The target is NrdH-redoxin from Actinomycetes.

Target sequence: MAGCAPRRSVTLIGREGCHLCGPARQIVSEVTAEFGLGFDYLSLDDRPDLEARYRDLIPVVLIDGHMHQYWRIDRQRLAGVLRPTTAAQENAVLNLGRSRRRH

Starting antibody Fv, with the heavy (H:) and light (L:) chains each numbered sequentially: VH: QVQLKESGPGLVAPSQSLSITCTVSGFSVTYSVMNWVRQPPGKGLEWLGMIEPGGSTSYNSALKSRLSISKDNSKSQVFLKMNSLHTDDTARYYCARQSGISLLYWGQGTTLTVSS VL: DIQMTQSPASLSASVGETVTITCRASGNIDNDVAWYQQKQGKSPQLLVYYASSLEDGVPSRFSGSGSGTQYSLKINSLQPEDFGSYYCQHSDPDTITFGGGTKLEIK

Here is the predicted structure of the unmutated complex.
Amino acid sequence: MAGCAPRRSVTLIGREGCHLCGPARQIVSEVTAEFGLGFDYLSLDDRPDLEARYRDLIPVVLIDGHMHQYWRIDRQRLAGVLRPTTAAQENAVLNLGRSRRRH
Amino acid sequence: QVQLKESGPGLVAPSQSLSITCTVSGFSVTYSVMNWVRQPPGKGLEWLGMIEPGGSTSYNSALKSRLSISKDNSKSQVFLKMNSLHTDDTARYYCARQSGISLLYWGQGTTLTVSS
Amino acid sequence: DIQMTQSPASLSASVGETVTITCRASGNIDNDVAWYQQKQGKSPQLLVYYASSLEDGVPSRFSGSGSGTQYSLKINSLQPEDFGSYYCQHSDPDTITFGGGTKLEIK
């Protein structure tokens, strides 16, 4: 199971009272579970050092520490980046991600 | 505190190009969705385009052939270029930072007059 | 692209009255609507986002409502400082669209 592909790190950044954060958390939770993964949740209320960076982008999904999506999270795009791939397939997936993010 | 300030040439002749700079402070352009909006005298707001954190751009389809938006993250600046100016391009030009679906922070705008 | 049709284009009302401004979208926009106030000579200011959420610091006499294709901004008990222009706005992931605006004159 863990021997064929590196584990992906998934982080959701949000805050209590954030209008879009509940729906985003639900999508992230369901999709990561489909892949046998967990995710880390970071609240800006606990991380004032991140406030200036992410305040107006939350909810933000980071994949391996890199910003993947923000505001409205597309389920299929998240699932696509989490699928185990070879290096060539991984490069093709990243190239498909060049189009505008859905908000 | 968040600040946005537009600066441009003020007066430009028809057929020339416009370049306007939005200089910001109090937030990172690197992690912002930045927008340009204009308003002709006595008229409504017209969205021109946006630039995303990763550098991807989107434009008003009616103006797309004449518009270019770019940025310099290290200088905290966003740039608007518009080619082939007409007198109809006379307007106040604003930059704005997006939060979710809405434009929460606006500059004061800078006036462009296109006149012979 | 979604079109936003705002009405009325202009409106006169007295202090203390209640007014309603409407926007109709050319297709279902799922509450992705914001409302702005623009006072003469000033930049627009956000009043309402996500159709009905009031931005911090905005007086409670302002309220937004609607669903599907029809949305409204309501101003209860008009004050002298409420005159100016009002705009609705819709956003798609790569496009922002404003309504045509409503000029509100107090008197």
């Amino acid at each position: 199971m863990a021997g064929c592909a590196p584990r992906r790190s998934v982080t959701l950044i949000g805050r209590e009272g954030c209008h879009l954060c509940g729906p985003a958390r639900q999508i992230v939770s369901e999709v990561t579970a489909e892949f046998g993964l967990g995710f880390d949740y970071l609240s800006l209320d606990d991380r004032p050092d991140l406030e200036a960076r992410y305040r107006d982008l939350i909810p933000v999904v980071l994949i391996d520490g890199h910003m993947h999506q923000y505001w409205r999270i597309d389920r299929q795009r998240l699932a696509g980046v989490l699928r185990p791939t070879t290096a060539a397939q991984e490069n093709a997936v990243l190239n498909l991600g060049r189009s505008r993010r859905r908000h | 505190q968040v600040q946005l300030k537009e600066s441009g040439p003020g007066l430009v002749a028809p057929s020339q190009s416009l370049s306007i700079t939005c200089t910001v402070s109090g937030f990172s352009v690197t992690y912002s969705v930045m927008n340009w909006v204009r308003q002709p005298p006595g008229k409504g707001l017209e969205w021109l385009g946006m630039i995303e954190p990763g550098g991807s751009t989107s434009y008003n389809s009616a103006l797309k052939s004449r518009l270019s938006i770019s940025k310099d993250n290290s200088k905290s600046q966003v740039f608007l270029k518009m080619n082939s100016l007409h007198t109809d391009d006379t307007a106040r030009y604003y930059c704005a930072r997006q939060s979710g679906i809405s434009l929460l922070y606006w500059g004061q705008g800078t006036t462009l007059t296109v006149s012979s | 692209d979604i079109q936003m049709t705002q009405s009325p284009a202009s409106l006169s009302a007295s202090v203390g009255e209640t007014v309603t401004i409407t926007c109709r979208a050319s297709g279902n926009i799922d509450n992705d609507v914001a409302w702005y106030q623009q006072k003469q000579g000033k930049s627009p200011q956000l009043l309402v986002y996500y159709a009905s959420s009031l931005e911090d610091g905005v007086p409670s006499r302002f309220s937004g409502s609607g669903s599907g294709t029809q949305y409204s901004l309501k101003i209860n008990s008009l004050q002298p400082e409420d005159f100016g222009s009002y705009y609705c706005q819709h956003s798609d992931p790569d496009t922002i669209t404003f309504g045509g605006g409503t000029k509100l004159e107090i008197k």

All structures and effects on binding described here come from a prediction model, so they are plausible estimates rather than measurements.

## Round 1: L:P93D

The first substitution, L:P93D, replaces a CDR-L3 proline that has no steady contact with the target. The variant is predicted to bind better than the starting design and becomes the parent, the design on which further substitutions are made. The backbone of L:D93 hydrogen-bonds to target R100 (target residues carry no prefix). Aspartate restores the amide hydrogen that proline lacks and loosens the loop, either of which may help it meet the target's arginine-rich tail.

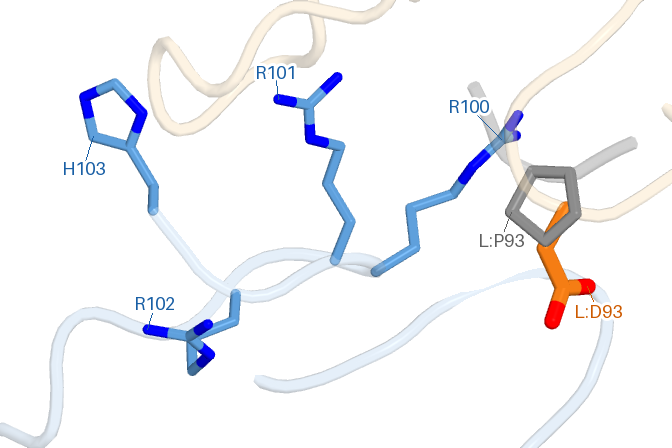
L:P93D beside target R100, R101, R102 and H103, with the old side chain gray, the new one orange and the target's residues blue. Dashes in these pictures mark polar contacts in a single prediction; some don't hold up in repeat predictions, and the text doesn't count them.

## Round 2: H:P53D

H:P53D changes a CDR-H2 proline that rests against M67 and Y70. Predicted affinity decreases sharply, and the parent is kept. The model cannot place this variant on the target with confidence. A likely reason is the cost of pressing a carboxylate, which needs water or a polar partner, against a nonpolar patch.

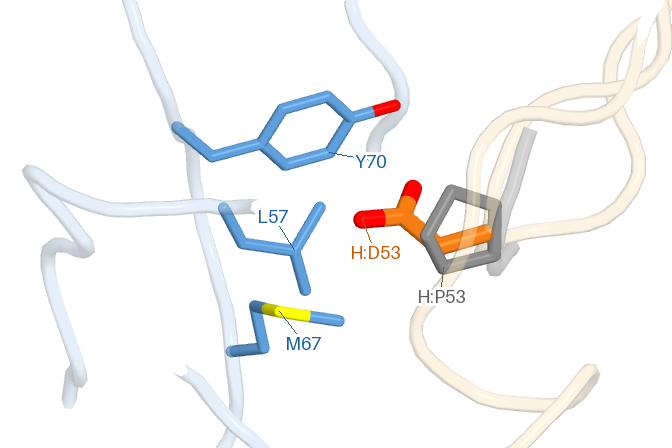
H:P53D laid onto the parent's pose, with target L57, M67 and Y70.

## Round 3: H:Y59N

H:Y59N replaces a CDR-H2 tyrosine that makes no lasting contact with the target. Predicted affinity is essentially unchanged, and the parent stays. The asparagine also remains clear of the target, so this position appears to contribute little.

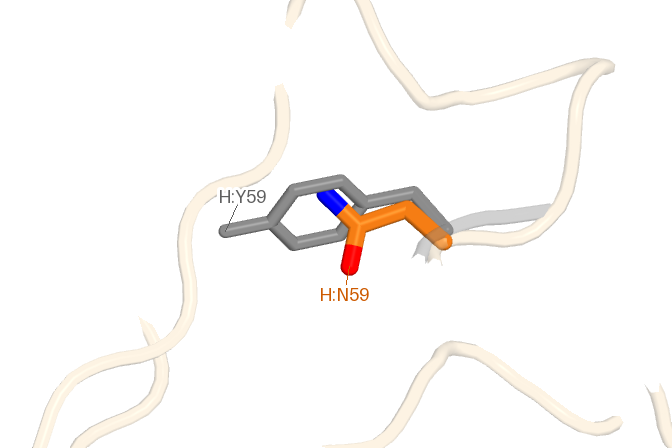
H:Y59N, with no target residue near enough to be drawn.

## Round 4: H:Q98R

In CDR-H3, H:Q98R replaces a glutamine that lies against W71. The variant underperforms in silico and is set aside. Arginine still touches W71, and H:P53 gains contact with L57, so the contacts do not explain the decline. The added positive charge may be unwelcome here, given the target's many arginines.

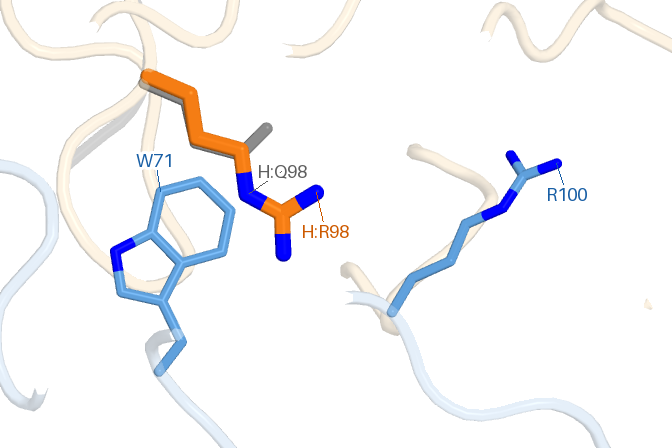
H:Q98R with target W71 and R100.

## Round 5: H:Y31N/H:S99T

H:Y31N/H:S99T alters a CDR-H1 tyrosine that covers R53, L57 and M67, and a CDR-H3 serine that touches and hydrogen-bonds to D56. This pair is predicted to bind far worse and is dropped. No reliable complex emerges. Asparagine cannot supply the ring's broad surface, and threonine's extra methyl group could crowd D56, but the two effects cannot be separated.

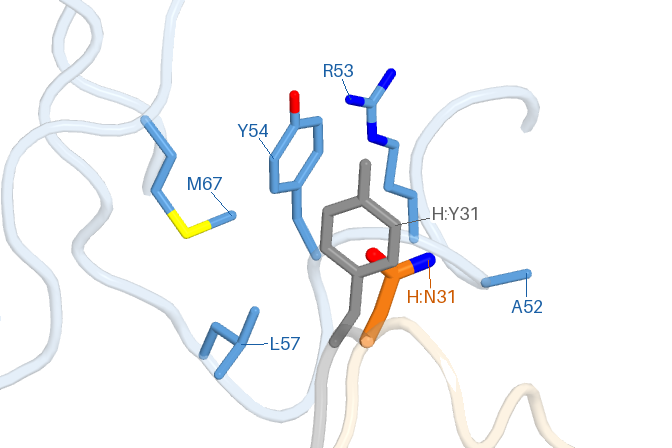
H:Y31N with target A52, R53, Y54, L57 and M67.

## Round 6: H:E52I/H:G100L/H:I101Q/L:D94Q

H:E52I replaces a CDR-H2 glutamate that hydrogen-bonds to Y70 and forms a salt bridge with R100. It comes with H:G100L/H:I101Q/L:D94Q, at residues that only graze the target: H:G100 at D56 and W71, H:I101 at R72, and L:D94 at R100. The modelled interface deteriorates, so the parent is retained.

The antibody shifts on the target. H:I52 touches Y70 but cannot make the glutamate's polar bonds, and L:Q94 has no steady partner. H:L100 meets D56 and I58, with a main-chain hydrogen bond to D56, while H:Q101 lies against W71. Elsewhere, L:D30 bonds to R72 and L:D93 to R77, but H:Y31 leaves M67, H:P53 leaves Y70 and L:Y49 leaves H19. The losses apparently outweigh the gains, though no one substitution can be blamed.

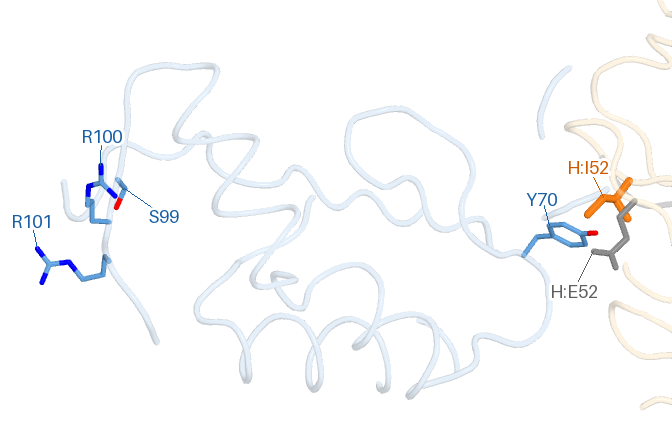
H:E52I with target Y70, S99, R100 and R101.

## Round 7: H:V29L/H:I101M

H:V29L changes a CDR-H1 residue with no steady target contact, and H:I101M changes the CDR-H3 isoleucine that brushes R72. Predicted affinity increases, and this variant becomes the parent.

H:M101 packs against both W71 and R72, and neighboring H:G100 gains a hydrogen bond between its backbone and that of D56, although L:Y50 loses touch with L20. A long, flexible methionine plausibly fits the indole ring and the arginine's aliphatic stem better than a branched isoleucine. H:L29 stays off the target but could contribute by shaping its loop.

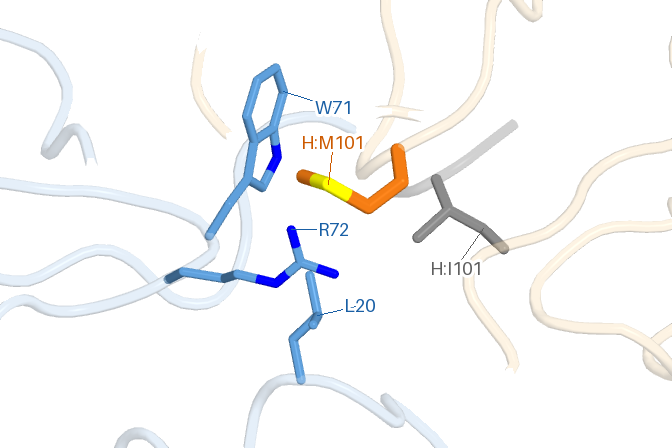
H:I101M with target L20, W71 and R72.

## Round 8: H:G100R

H:G100R adds a long, charged side chain to the glycine whose backbone bonds to D56. The variant performs about the same in silico, and the parent stays. The bond survives, probably because it needs only main-chain atoms. New contacts from H:M101 to L20 and from the L:D30 backbone to R72 bring no evident benefit.

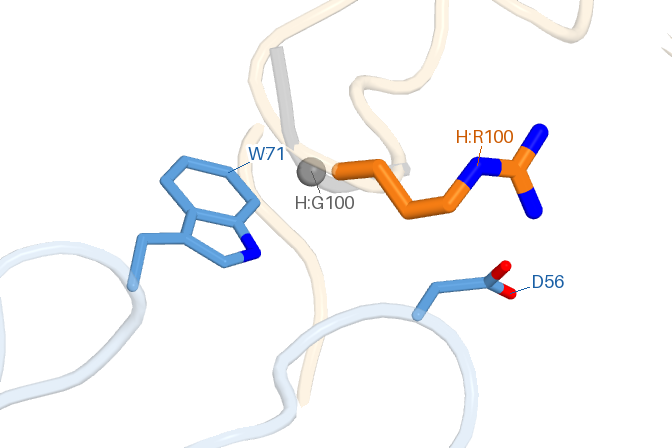
H:G100R with target D56 and W71.

## Round 9: H:M101S/L:D94T

H:M101S shortens the methionine lying against W71 and R72, while L:D94T changes a CDR-L3 residue that now has no steady contact. The variant is predicted to bind more weakly and is not kept. H:S101 reaches W71 but not R72, and L:T94 remains away from the target. Lost packing at H:101 is the likelier cause, although the removal of a negative charge may also matter.

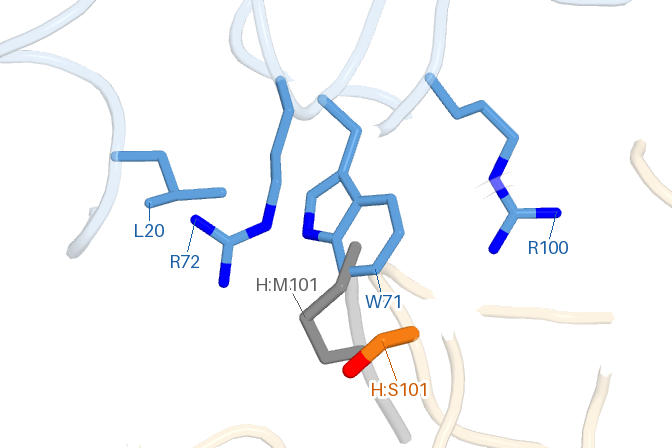
H:M101S with target L20, W71, R72 and R100.

## Round 10: H:S32A/H:M34I/H:G54D/L:D92S

H:S32A/H:M34I/H:G54D changes residues in CDR-H1 and CDR-H2 that have no steady target contact. Alongside them, L:D92S replaces an aspartate that lightly touches R72, R98 and H103. The modelled interface improves, and all four substitutions pass into the new parent.

H:A32 and H:I34 remain out of contact, H:D54 grazes G97 and R98, and L:S92 grazes R102. The clearest gain is at unchanged H:Y105 in CDR-H3, which now packs against D56 and hydrogen-bonds to it. This suggests an indirect adjustment of the loops, which cannot be credited to any one substitution.

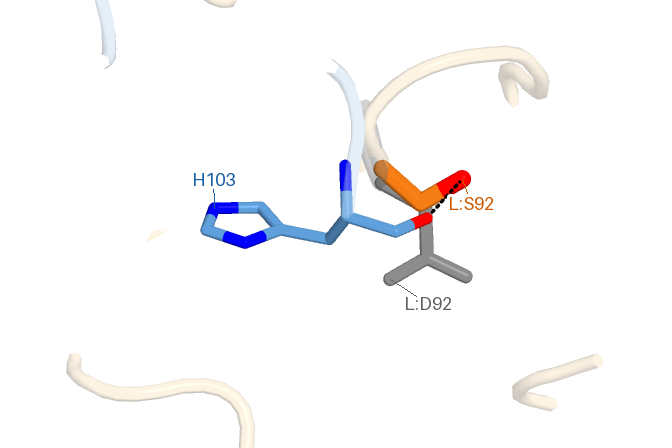
L:D92S with target H103.

## Round 11: H:P53L/L:Y50F/L:S91Q/L:D93N

H:P53L revisits the proline on M67 and Y70, together with L:Y50F/L:S91Q/L:D93N. In the parent, L:Y50 of CDR-L2 rests on H19, L:S91 brushes R72, and L:D93 lies against R102 and H103, hydrogen-bonding to the latter's backbone. Predicted affinity holds roughly level, so the parent remains.

In a shifted pose, H:L53 contacts L57, M67 and Y70, and its backbone bonds to Y70. L:F50 keeps H19 and L:Q91 still brushes R72, but L:N93 lets go of the tail and H:Y31 loses Y54. Gains and losses may cancel. Set beside round 2, the result suggests that H:53 needs nonpolar character more than proline itself.

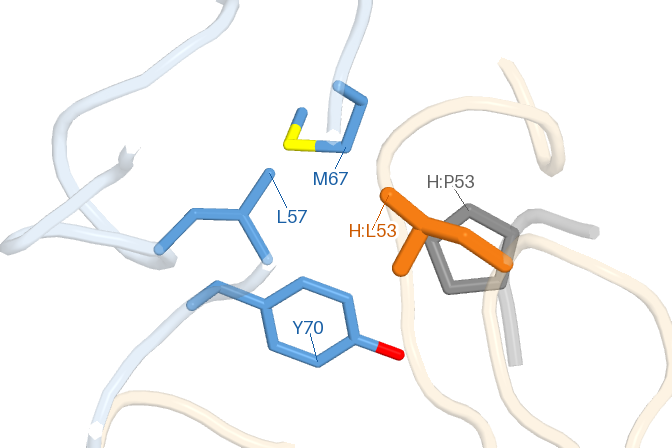
H:P53L with target L57, M67 and Y70.

## Round 12: H:G100A

H:G100A places a methyl group on the glycine bonded to the D56 backbone. The variant is predicted to bind about as well as the parent, which is kept. As with arginine, the main-chain bond persists, so glycine does not seem to be required for it.

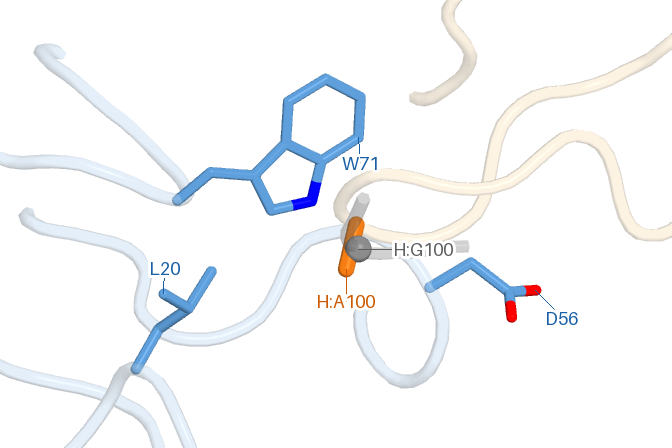
H:G100A with target L20, D56 and W71.

## Round 13: H:Q98L/H:G100Y

H:Q98L/H:G100Y replaces both the glutamine against W71 and the glycine bonded to D56. The pair underperforms in silico and is discarded.

H:L98 still touches W71. H:Y100 keeps the D56 bond, packs against C18, H19 and L20, and hydrogen-bonds to the backbones of H19 and L20. L:D30 gains a salt bridge and a hydrogen bond with R72, and L:Y50 regains L20, while H:Y31 loses L57. These mostly added contacts do not account for the result. Together with round 4, it hints that H:98 prefers glutamine, though the bulky tyrosine could also be responsible.

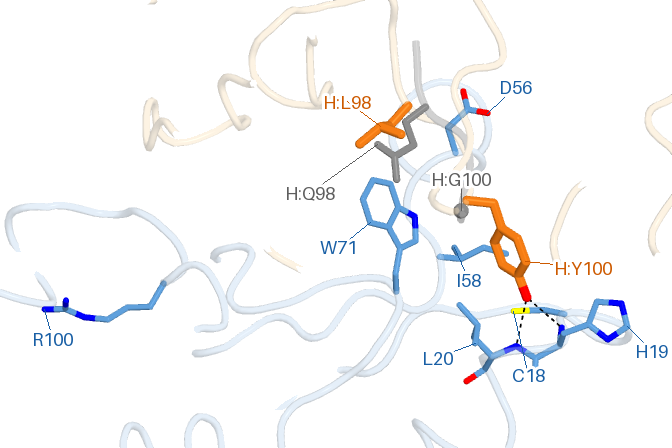
H:Q98L/H:G100Y with target C18, H19, L20, D56 and W71.

## Round 14: H:S58P/H:Y105W/L:S91A/L:S92N

H:Y105W replaces the tyrosine that touches and hydrogen-bonds to D56. It is joined by H:S58P, at a serine out of contact, and L:S91A/L:S92N, at serines that skim R72 and R102 respectively. Predicted affinity decreases, and the parent stands.

H:W105 only grazes D56, H:P58 and L:A91 have no steady partners, and the L:N92 backbone bonds to R101. Losing the tyrosine hydroxyl at D56 is a plausible cause, though it is not tested alone.

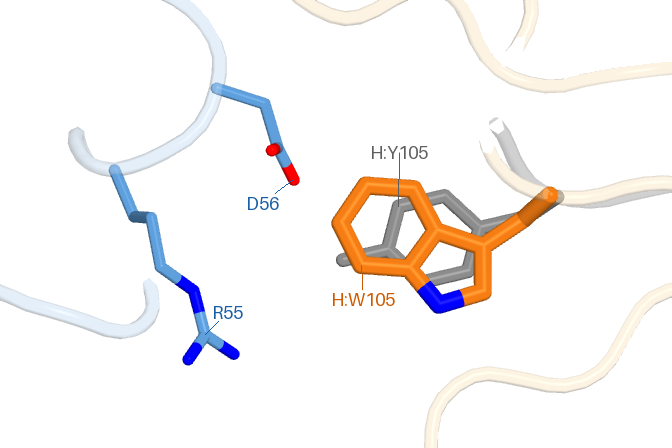
H:Y105W with target R55 and D56.

## Round 15: H:R97N/H:S99G/H:G100Y/H:L104E

H:R97N/H:S99G/H:G100Y/H:L104E changes CDR-H3 residues that all meet D56: H:R97 through a salt bridge, H:S99 and H:G100 through hydrogen bonds, and H:L104 through a light touch. The variant is predicted to bind far more weakly and is dropped. The model finds no dependable way to dock it. Removing a positive charge and a hydroxyl while adding a negative charge probably makes the loop a poor host for the target's aspartate.

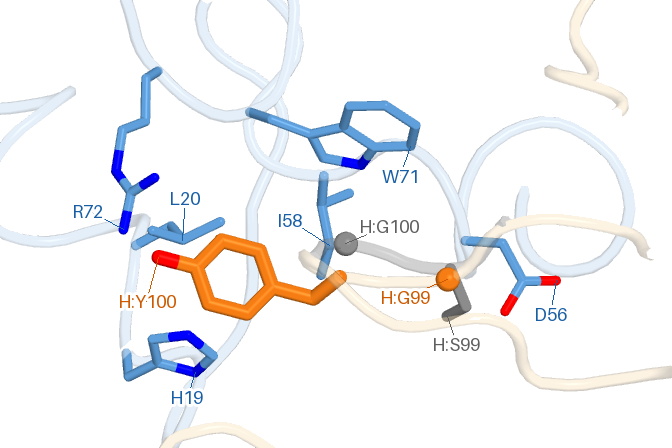
H:S99G/H:G100Y laid onto the parent's pose, with target H19, L20, D56, W71 and R72.

## Round 16: L:D93P/L:D94S

L:D93P restores the original proline where aspartate engages R102 and H103, and L:D94S replaces a residue that brushes R102. Predicted affinity is about the same, and the parent is unchanged. Neither new residue holds the tail, while the L:D30 backbone gains a hydrogen bond to R72. The benefit seen in round 1 thus appears to depend on the surrounding sequence.

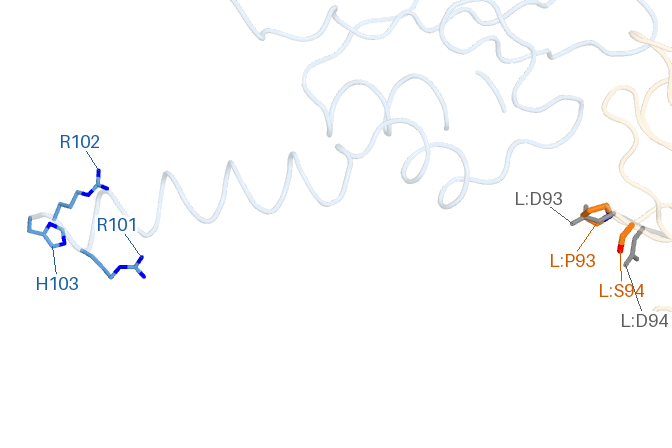
L:D93P/L:D94S with target R101, R102 and H103.

## Round 17: H:S99G/L:Y50K

H:S99G removes the serine side chain at D56, and L:Y50K replaces the tyrosine resting on H19. The modelled interface deteriorates, so neither is carried forward.

H:G99 only skims D56 and W71, and H:Y105 also loses its hold on D56, although H:L104 now packs there. L:K50 keeps contact with H19 but brings a positive charge close to R72. Both the thinner bonding around D56 and this repulsion could contribute.

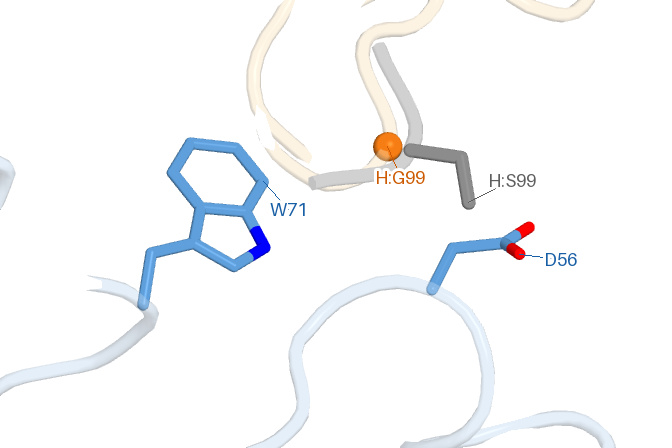
H:S99G with target D56 and W71.

## Round 18: H:Y31F/H:V33F/H:S58Q/L:D93Y

H:Y31F alters the tyrosine spanning R53, Y54, L57 and M67, and H:V33F enlarges a CDR-H1 valine set against Y70 and W71. With them come H:S58Q, away from the target, and L:D93Y, at R102 and H103. The variant is predicted to bind far worse and is set aside. Its placement on the target is too uncertain to assign contacts. Phenylalanine may not fit the valine's space, but the lost H:Y31 hydroxyl or the other substitutions could also matter.

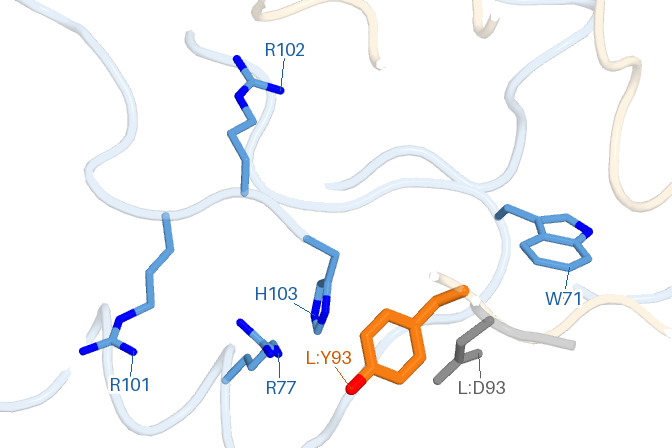
L:D93Y with target W71, R77, R101, R102 and H103.

## What the predictions favor

The best design is the parent from round 10, which carries H:V29L/H:S32A/H:M34I/H:G54D/H:I101M/L:D92S/L:P93D. Its interface is modelled with confidence, and it is predicted to bind far more tightly than the starting design.

Final sequence: VH: QVQLKESGPGLVAPSQSLSITCTVSGFSLTYAVINWVRQPPGKGLEWLGMIEPDGSTSYNSALKSRLSISKDNSKSQVFLKMNSLHTDDTARYYCARQSGMSLLYWGQGTTLTVSS VL: DIQMTQSPASLSASVGETVTITCRASGNIDNDVAWYQQKQGKSPQLLVYYASSLEDGVPSRFSGSGSGTQYSLKINSLQPEDFGSYYCQHSSDDTITFGGGTKLEIK

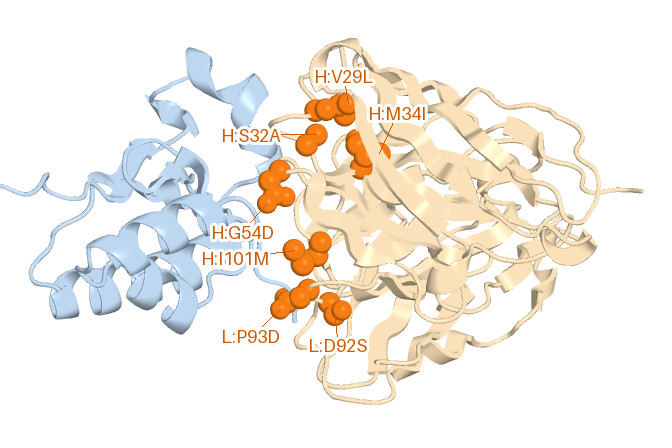
The final complex, with the target pale blue, the binder pale orange and side chains that differ from the start as orange spheres.

The predictions favor surrounding target D56 with a positive charge at H:97, hydroxyl groups at H:99 and H:105, and a backbone hydrogen bond from H:100, where glycine, alanine and arginine all serve.

On the neighboring surface, they favor tyrosine at H:31 over R53, Y54, L57 and M67, a compact valine at H:33, and a nonpolar residue at H:53. H:E52 supplies a hydrogen bond to Y70, H:Q98 rests on W71, and a long, flexible H:M101 spans W71 and R72. In the light chain, L:D32 pairs with R72 and an aromatic ring at L:50 covers H19. Contacts with the target's tail, including those of L:D93, appear more dispensable.

The changes to avoid are aspartate at H:53, arginine at H:98 and, on the evidence of combined substitutions, removing the partners of D56, shrinking H:31 or H:101, enlarging H:33 or placing lysine at L:50 near R72.